Our target is TsaE from Chlamydiota, a protein that helps make the tRNA modification threonylcarbamoyladenosine.

Target sequence: MNFDFENDASPLRFLTFSDEETREIGRNLGKNLKKNTIICFFGDLGAGKTTFIKGLVFGVNGFQEEEVNSPTYTYLNIYPGTIPVYHFDLYRLEHVEDFLHMGFEDYLHADGICCIEWSERISEIIPQEAMRAVLKCLDRDKREIELFLGEVK

The site centres on a strand running from L76 to Y79, with T74 and P80 in the loops at either end. Around it lie the hydrophobic F63, M102, F104 and Y107 and the acidic E67, D106 and D111. We begin with a 67-residue minibinder that meets this surface mainly through its first two helices.

Starting binder: NSRGKRTPSELVMDHIERLLKLARKGSKPSLKQAMQTYDRLKRVEKDPKNLARLARIKKEIEEVKAQ

Co-folded model of the target and the binder:
């Protein structure tokens, strides 16, 4: 599958029937991202967000998928490479001011790719051109992934 | 490097140092992630200035582990 960000209708929709298929969609997206892309991830626990992000990080810079985890307690994991991936999980963040005080705004345009779980916690500082990935669990192994490729709305 | 724009490696090292401040206060998850992030950057980093800073970070990690 190929992503054409200039001409693709938004959203792009995918159905997956295993974790490996979900990782494969992530890998293909990651191979096509430009640096300074911000992607906000939406979906309930178990919807496949972290599985998708494992693939995406590998697609961006070859970082091993098994080492990719959501940083729930520390807010930010970084996967270095030619293009680094800054992986945020903001579930535990209470106020946007805490995000700013910790200096995390510096990562949003720092020549990497930002993957943000629970971006609703900082919605007022997310750029309108940020991509959105919405994941839904449809059945035990079945997931739906919708990608909104920027220029929102 | 200018204070106005940090390189990606500098931002990674800034985060390791943030994690180590929390680890000194007892956060075991922050220490684990600092060690992991150090290893990840060390694997790919080639700039001598950054490698020197990583060496100082490694000493700090060992001090926090020993407390």
């Amino acid at each position: 599958m190929n992503f054409d960000f200039e001409n693709d209708a938004s959203p792009l929709r995918f159905l997956t029937f295993s974790d490996e298929e979900t990782r494969e969609i992530g890998r293909n997206l990651g191979k096509n991202l430009k640096k300074n892309t911000i992607i906000c991830f939406f979906g309930d626990l178990g919807a496949g967000k972290t599985t998708f992000i494992k693939g995406l990080v590998f697609g961006v810079n070859g970082f091993q998928e098994e080492e990719v985890n959501s940083p729930t307690y520390t807010y930010l994991n970084i996967y270095p490479g030619t293009i680094p991936v800054y992986h945020f999980d903001l579930y535990r963040l209470e106020h946007v001011e805490d995000f700013l005080h910790m200096g995390f705004e510096d990562y949003l345009h720092a020549d990497g790719i930002c993957c943000i779980e629970w971006s609703e916690r900082i919605s007022e500082i997310i750029p309108q051109e940020a991509m959105r990935a919405v994941l839904k669990c449809l059945d035990r192994d079945k997931r739906e992934i919708e990608l909104f490729l920027g220029e929102v709305k | 490097n200018s204070r106005g724009k940090r390189t990606p490696s500098e931002l990674v090292m800034d985060h390791i140092e943030r994690l180590l401040k929390l680890a000194r206060k007892g956060s075991k998850p922050s220490l684990k992630q600092a060690m992991q992030t150090y290893d990840r950057l060390k694997r790919v980093e080639k700039d001598p200035k950054n490698l020197a800073r990583l060496a100082r970070i490694k000493k700090e990690i060992e001090e926090v582990k020993a407390q």

Every structure and outcome here comes from computation, and no affinity has been measured. Each round is built on the best design so far, the working design, and compared with it.

## Round 1: R43->W

The binder's R43, on helix 2, forms a salt bridge with the target's E67. With tryptophan there, the modelled interaction gets weaker. W43 finds no lasting partner, and the binder's R40 loses its contact with Y79 and its hydrogen bond to the I78 backbone. A neutral ring is probably a poor substitute for a positive charge beside this glutamate.

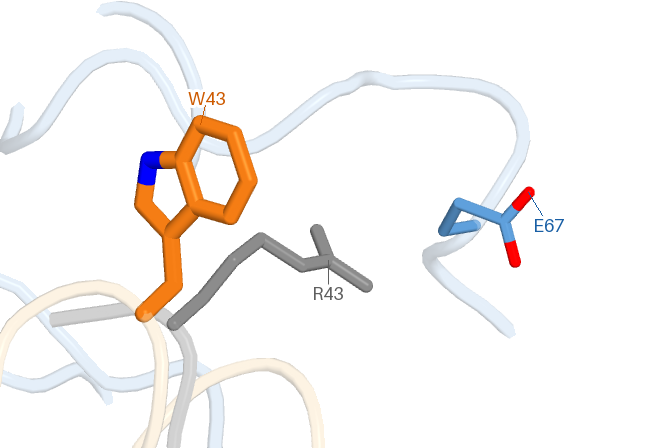
R43->W beside the target's E67, with the old side chain in gray, the new one in orange and target residues in blue. In every panel, a dashed line is a polar contact in that particular model; the discussion ignores those that don't recur across predictions.

## Round 2: D14->G

D14, on binder helix 1, only grazes the target's Y107. The glycine variant ranks far lower. G14 makes no stable contact, and the binder loses both the salt bridge from K5 to D111 and the hydrogen bond from R40 to I78. Since the aspartate touches so little, the likelier cause is that flexible glycine destabilizes the helix.

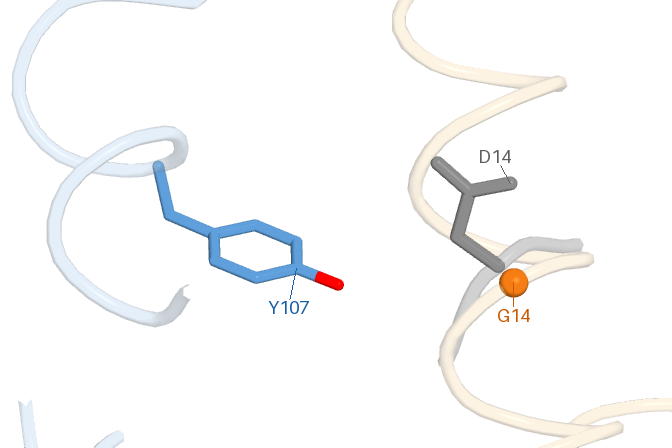
D14->G near the target's Y107.

## Round 3: K5->Y and L11->D

K5, in the binder's opening loop, pairs with the target's D111. L11, on helix 1, rests against Y107 and A110 and makes a backbone hydrogen bond to Y107. Together these substitutions are predicted to impair binding severely. The model cannot place the binder reliably, so we have no new contacts to read. Burying a carboxylate against a hydrophobic surface is a plausible cause, though the two effects are not separated.

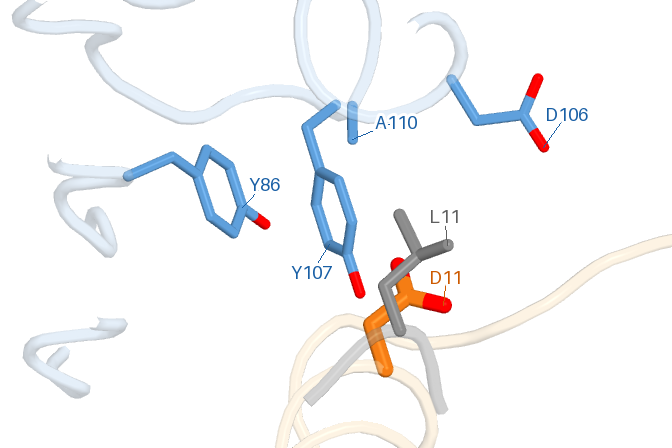
L11->D with the target's Y86, D106, Y107 and A110.

## Round 4: R18->W and R40->E

On binder helix 1, R18 hydrogen-bonds to the target's M102 backbone and lies against F104. On helix 2, R40 stretches over F63, Y79 and P80 and bonds to the backbones of E67 and I78. The double variant comes out far behind in the prediction, with no trustworthy placement. Glutamate cannot donate arginine's hydrogen bonds and may be repelled by E67, while tryptophan may fit poorly. Either could be responsible.

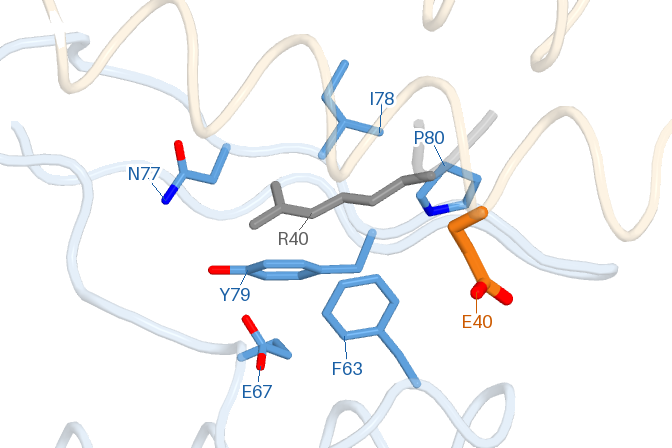
R40->E with the target's F63, E67, N77, I78, Y79 and P80.

## Round 5: K5->L and S30->D

The binder's K5 bridges to D111, while S30, on helix 2, brushes the target's T74. Predicted affinity is about the same after these substitutions, and we keep the starting design. L5 has no regular partner, and D30 touches T74 just as lightly as serine does. The K5 salt bridge therefore seems dispensable, which strengthens our suspicion of L11->D in round 3.

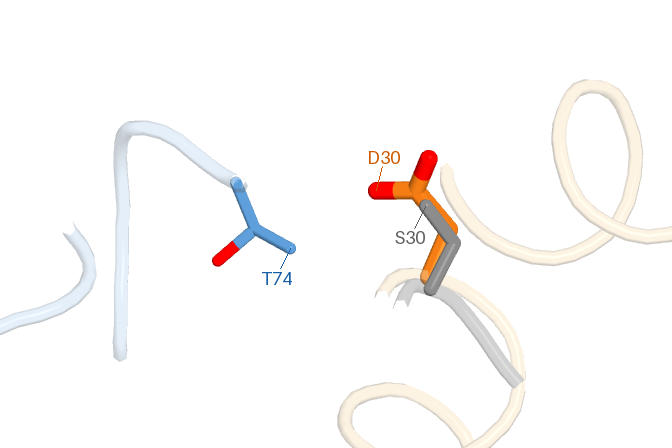
S30->D beside the target's T74.

## Round 6: Q33->S

Q33, on binder helix 2, sits against the target's T74 and N77 and hydrogen-bonds to both, as well as to the L76 backbone. With serine, the modelled interaction gets stronger, and this becomes the working design.

S33 only skims those residues, and R40 loses its bond to I78, so the contacts do not explain the gain. Perhaps a smaller side chain lets the helix settle more comfortably against the strand.

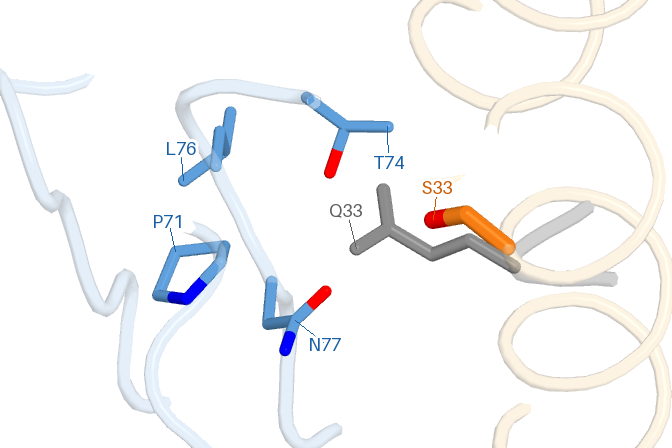
Q33->S with the target's P71, T74, L76 and N77.

## Round 7: L11->A

In the working design, the binder's L11 leans on Y107 and makes a backbone hydrogen bond to it. Predicted affinity is lower with alanine. A11 keeps both interactions, but a methyl group presumably covers less of the aromatic ring than leucine does. A preference for hydrophobic bulk would also fit the aspartate result in round 3.

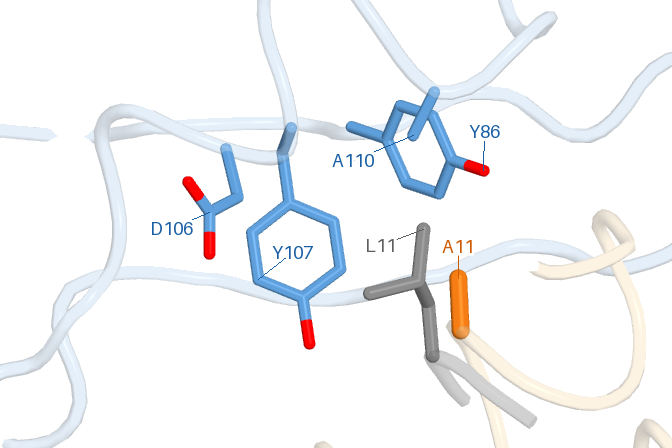
L11->A with the target's Y86, D106, Y107 and A110.

## Round 8: V12->L

V12, on binder helix 1, nestles against the target's I78 and P80. The leucine variant ranks far lower, and its position on the target becomes uncertain. Both residues are hydrophobic, so shape is the likely issue: leucine reaches farther from the backbone and may not fit where the helix passes close to the strand.

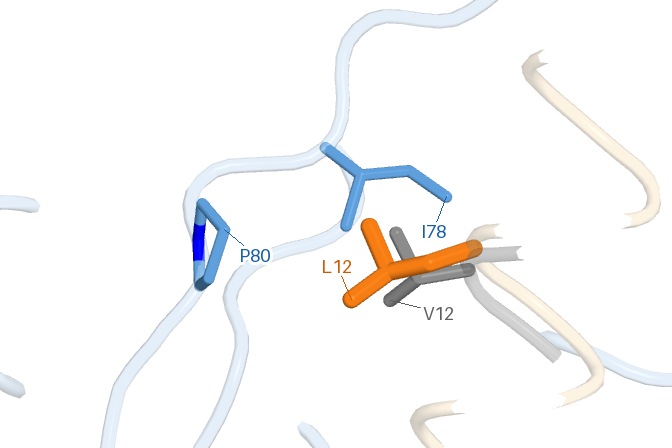
V12->L facing the target's I78 and P80.

## Round 9: R18->I

The binder's R18 bonds to the M102 backbone and lies along F104. Isoleucine alone is predicted to impair binding greatly. I18 makes only glancing contact with M102, and a new salt bridge from the binder's R6 to D106 does not compensate. The position appears to need arginine's reach and hydrogen-bonding tip, which may also account for part of the loss in round 4.

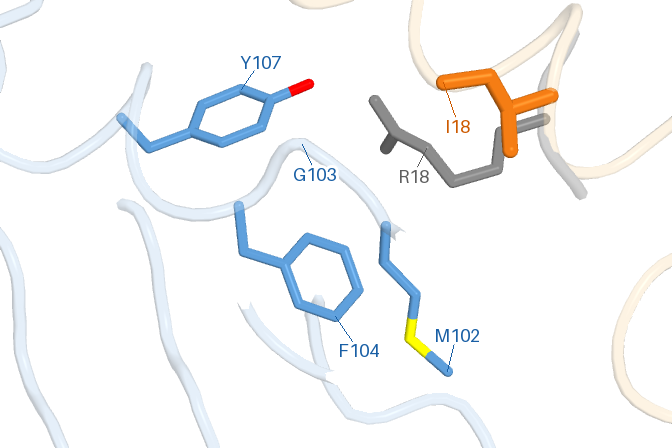
R18->I with the target's M102, G103, F104 and Y107.

## Round 10: V12->T and H15->Y

On binder helix 1, V12 contacts I78 and P80, while H15 lies over L76 and I78 and hydrogen-bonds to the L76 backbone. The pair comes out ahead in the prediction, and both substitutions join Q33->S in the working design.

T12 keeps I78 but lets go of P80. Y15 retains histidine's contacts, adds a hydrogen bond to the T74 backbone and reaches F104. Elsewhere on the binder, R18 leaves F104 and R6 pairs with D106. Tyrosine's larger ring and hydroxyl seem suited to hydrophobic side chains bordered by exposed backbone, while threonine preserves valine's compact shape. Neither is tested alone, so the credit stays with the pair.

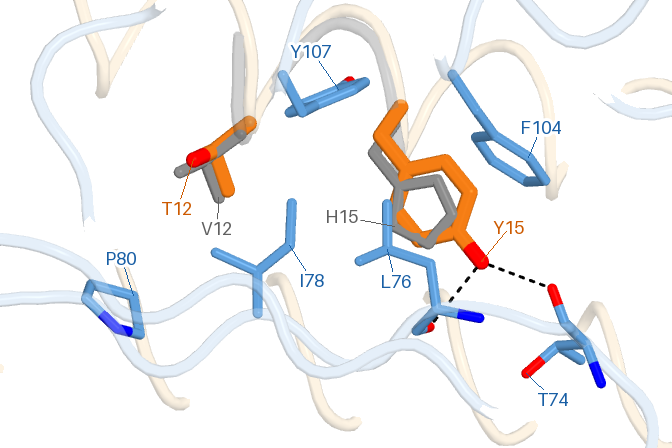
H15->Y and V12->T with the target's T74, L76, I78, P80, F104 and Y107.

## Round 11: S30->M and R40->I

On binder helix 2, S30 lightly touches T74, and R40 covers F63, Y79 and P80. With both replaced, the modelled interaction gets much weaker. M30 settles against T74 while the binder's L19 loses contact with it, and I40 keeps F63 and P80 but misses Y79. Methionine may displace L19, or isoleucine may be too short, and this round cannot tell us which.

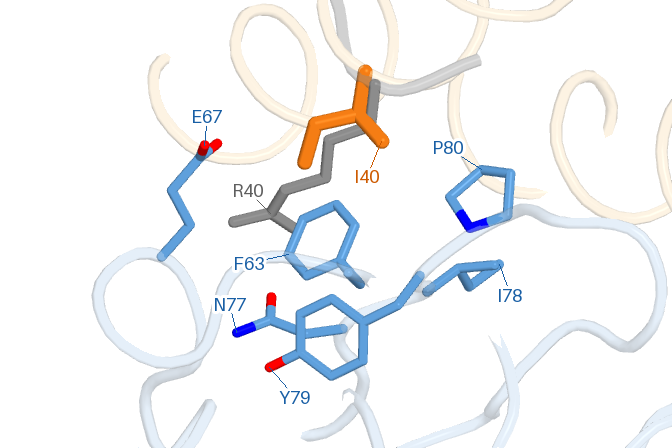
R40->I with the target's F63, E67, N77, I78, Y79 and P80.

## Round 12: R6->D

R6, in the binder's opening loop, now forms a salt bridge with the target's D106. Reversing its charge leaves predicted affinity essentially unchanged, and we keep arginine. D6 has no persistent contact. As with K5, an ion pair on a loop that is probably mobile and exposed to water seems to be worth little.

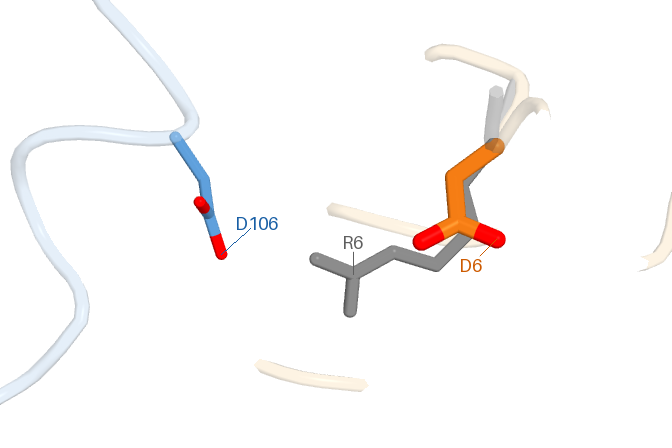
R6->D near the target's D106.

## Round 13: S9->D

S9, on binder helix 1, has no consistent contact with the target. The aspartate variant ranks about level with the working design and is not adopted. D9 also stays clear of the target. The bridge from R6 to D106 disappears, again suggesting that it matters little.

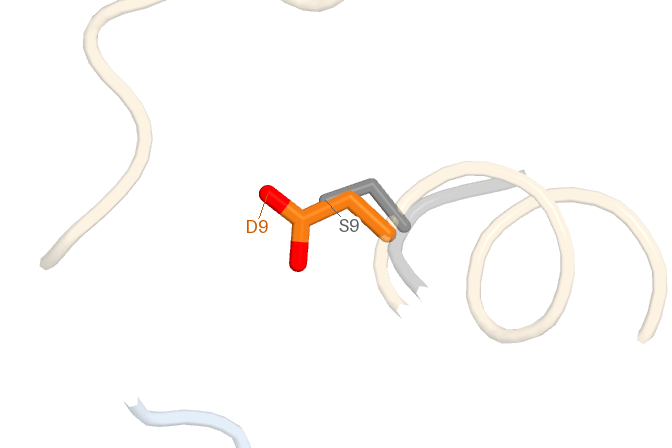
S9->D, with no target residue close enough to be drawn.

## Round 14: L19->H

The binder's L19, on helix 1, rests on the target's T74. Histidine comes out behind in the prediction. H19 still meets T74, and R40 regains its bond to I78, but Y15 loses its hydrogen bond to the T74 backbone. The rigid ring may disturb the way the neighbouring tyrosine sits.

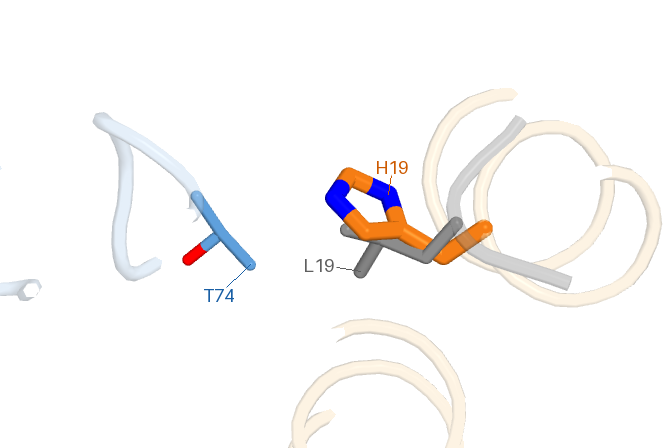
L19->H against the target's T74.

## Round 15: L19->N

We return to the binder's L19 and its contact with T74, this time with asparagine. The modelled interaction is about as strong as before, so leucine stays. N19 hardly reaches T74, R40 again bonds to I78, and Y15 keeps its hydrogen bonds. Taken with histidine, this suggests that leaving Y15 undisturbed matters more than hydrophobic contact at position 19.

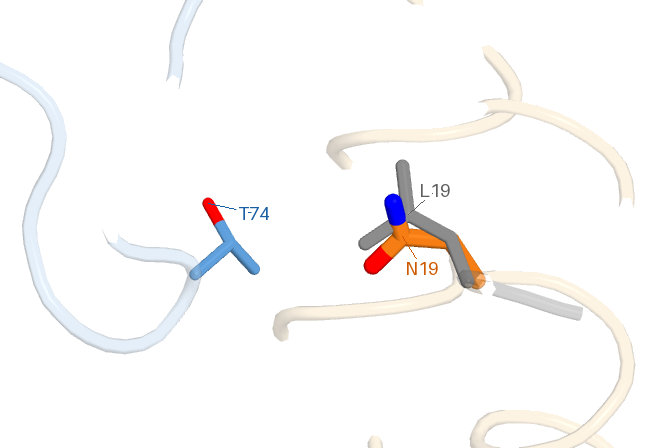
L19->N near the target's T74.

## Round 16: R3->K and E60->L

Neither R3, in the binder's opening loop, nor E60, on helix 3, holds a contact with the target. The prediction hardly moves, and the substitutions are not kept. K3 and L60 also remain unengaged, as we might expect for positions outside the interface.

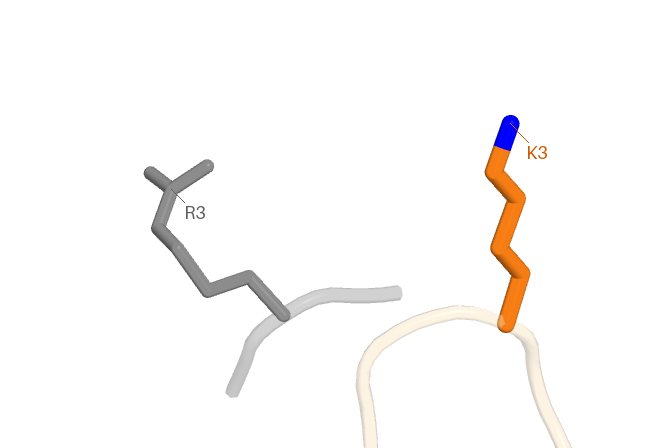
R3->K, with the old binder laid onto the new pose and no target residue near enough to draw.

## What this target wants

The best design overall is the one from round 10, carrying V12->T, H15->Y and Q33->S. It ranks far higher than the start, and its interface is predicted with confidence.

Final binder: NSRGKRTPSELTMDYIERLLKLARKGSKPSLKSAMQTYDRLKRVEKDPKNLARLARIKKEIEEVKAQ

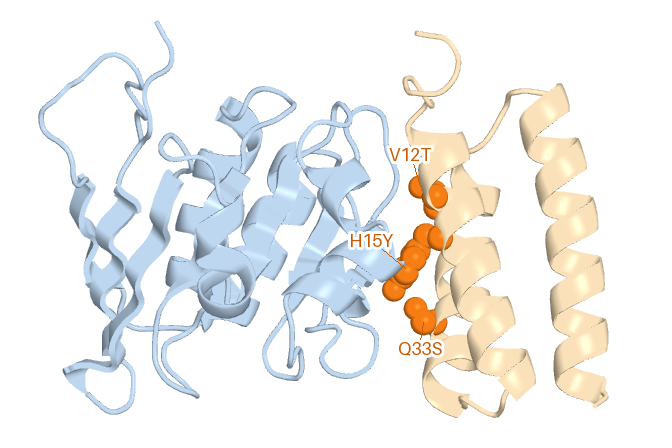
The whole final complex, with the target in pale blue, the binder in pale orange and side chains that differ from the start as orange spheres.

On binder helix 1, the predictions favor a sizeable hydrophobic residue at 11 against the target's Y107, and arginine at 18 to reach the M102 backbone. They also favor compact threonine at 12, against I78, together with tyrosine at 15, which covers L76, I78 and F104 and bonds to the T74 and L76 backbones.

On helix 2, they favor a small serine at 33 beside T74 and arginine at 43 to pair with E67. Arginine at 40, spanning F63, Y79 and P80, looks worth keeping, although it is only ever replaced alongside another substitution. The binder's P8, P29 and L41 complete the interface against P84, Y73 and P80, respectively, but remain untested.

The models argue against glycine at 14, alanine or probably aspartate at 11, leucine at 12, isoleucine at 18, histidine at 19 and tryptophan at 43. The salt bridges from the binder's opening loop appear optional. Most of what the predictions reward is a close fit along the target's strand and the aromatic residues beside it, with hydrogen bonds to the exposed backbone nearby.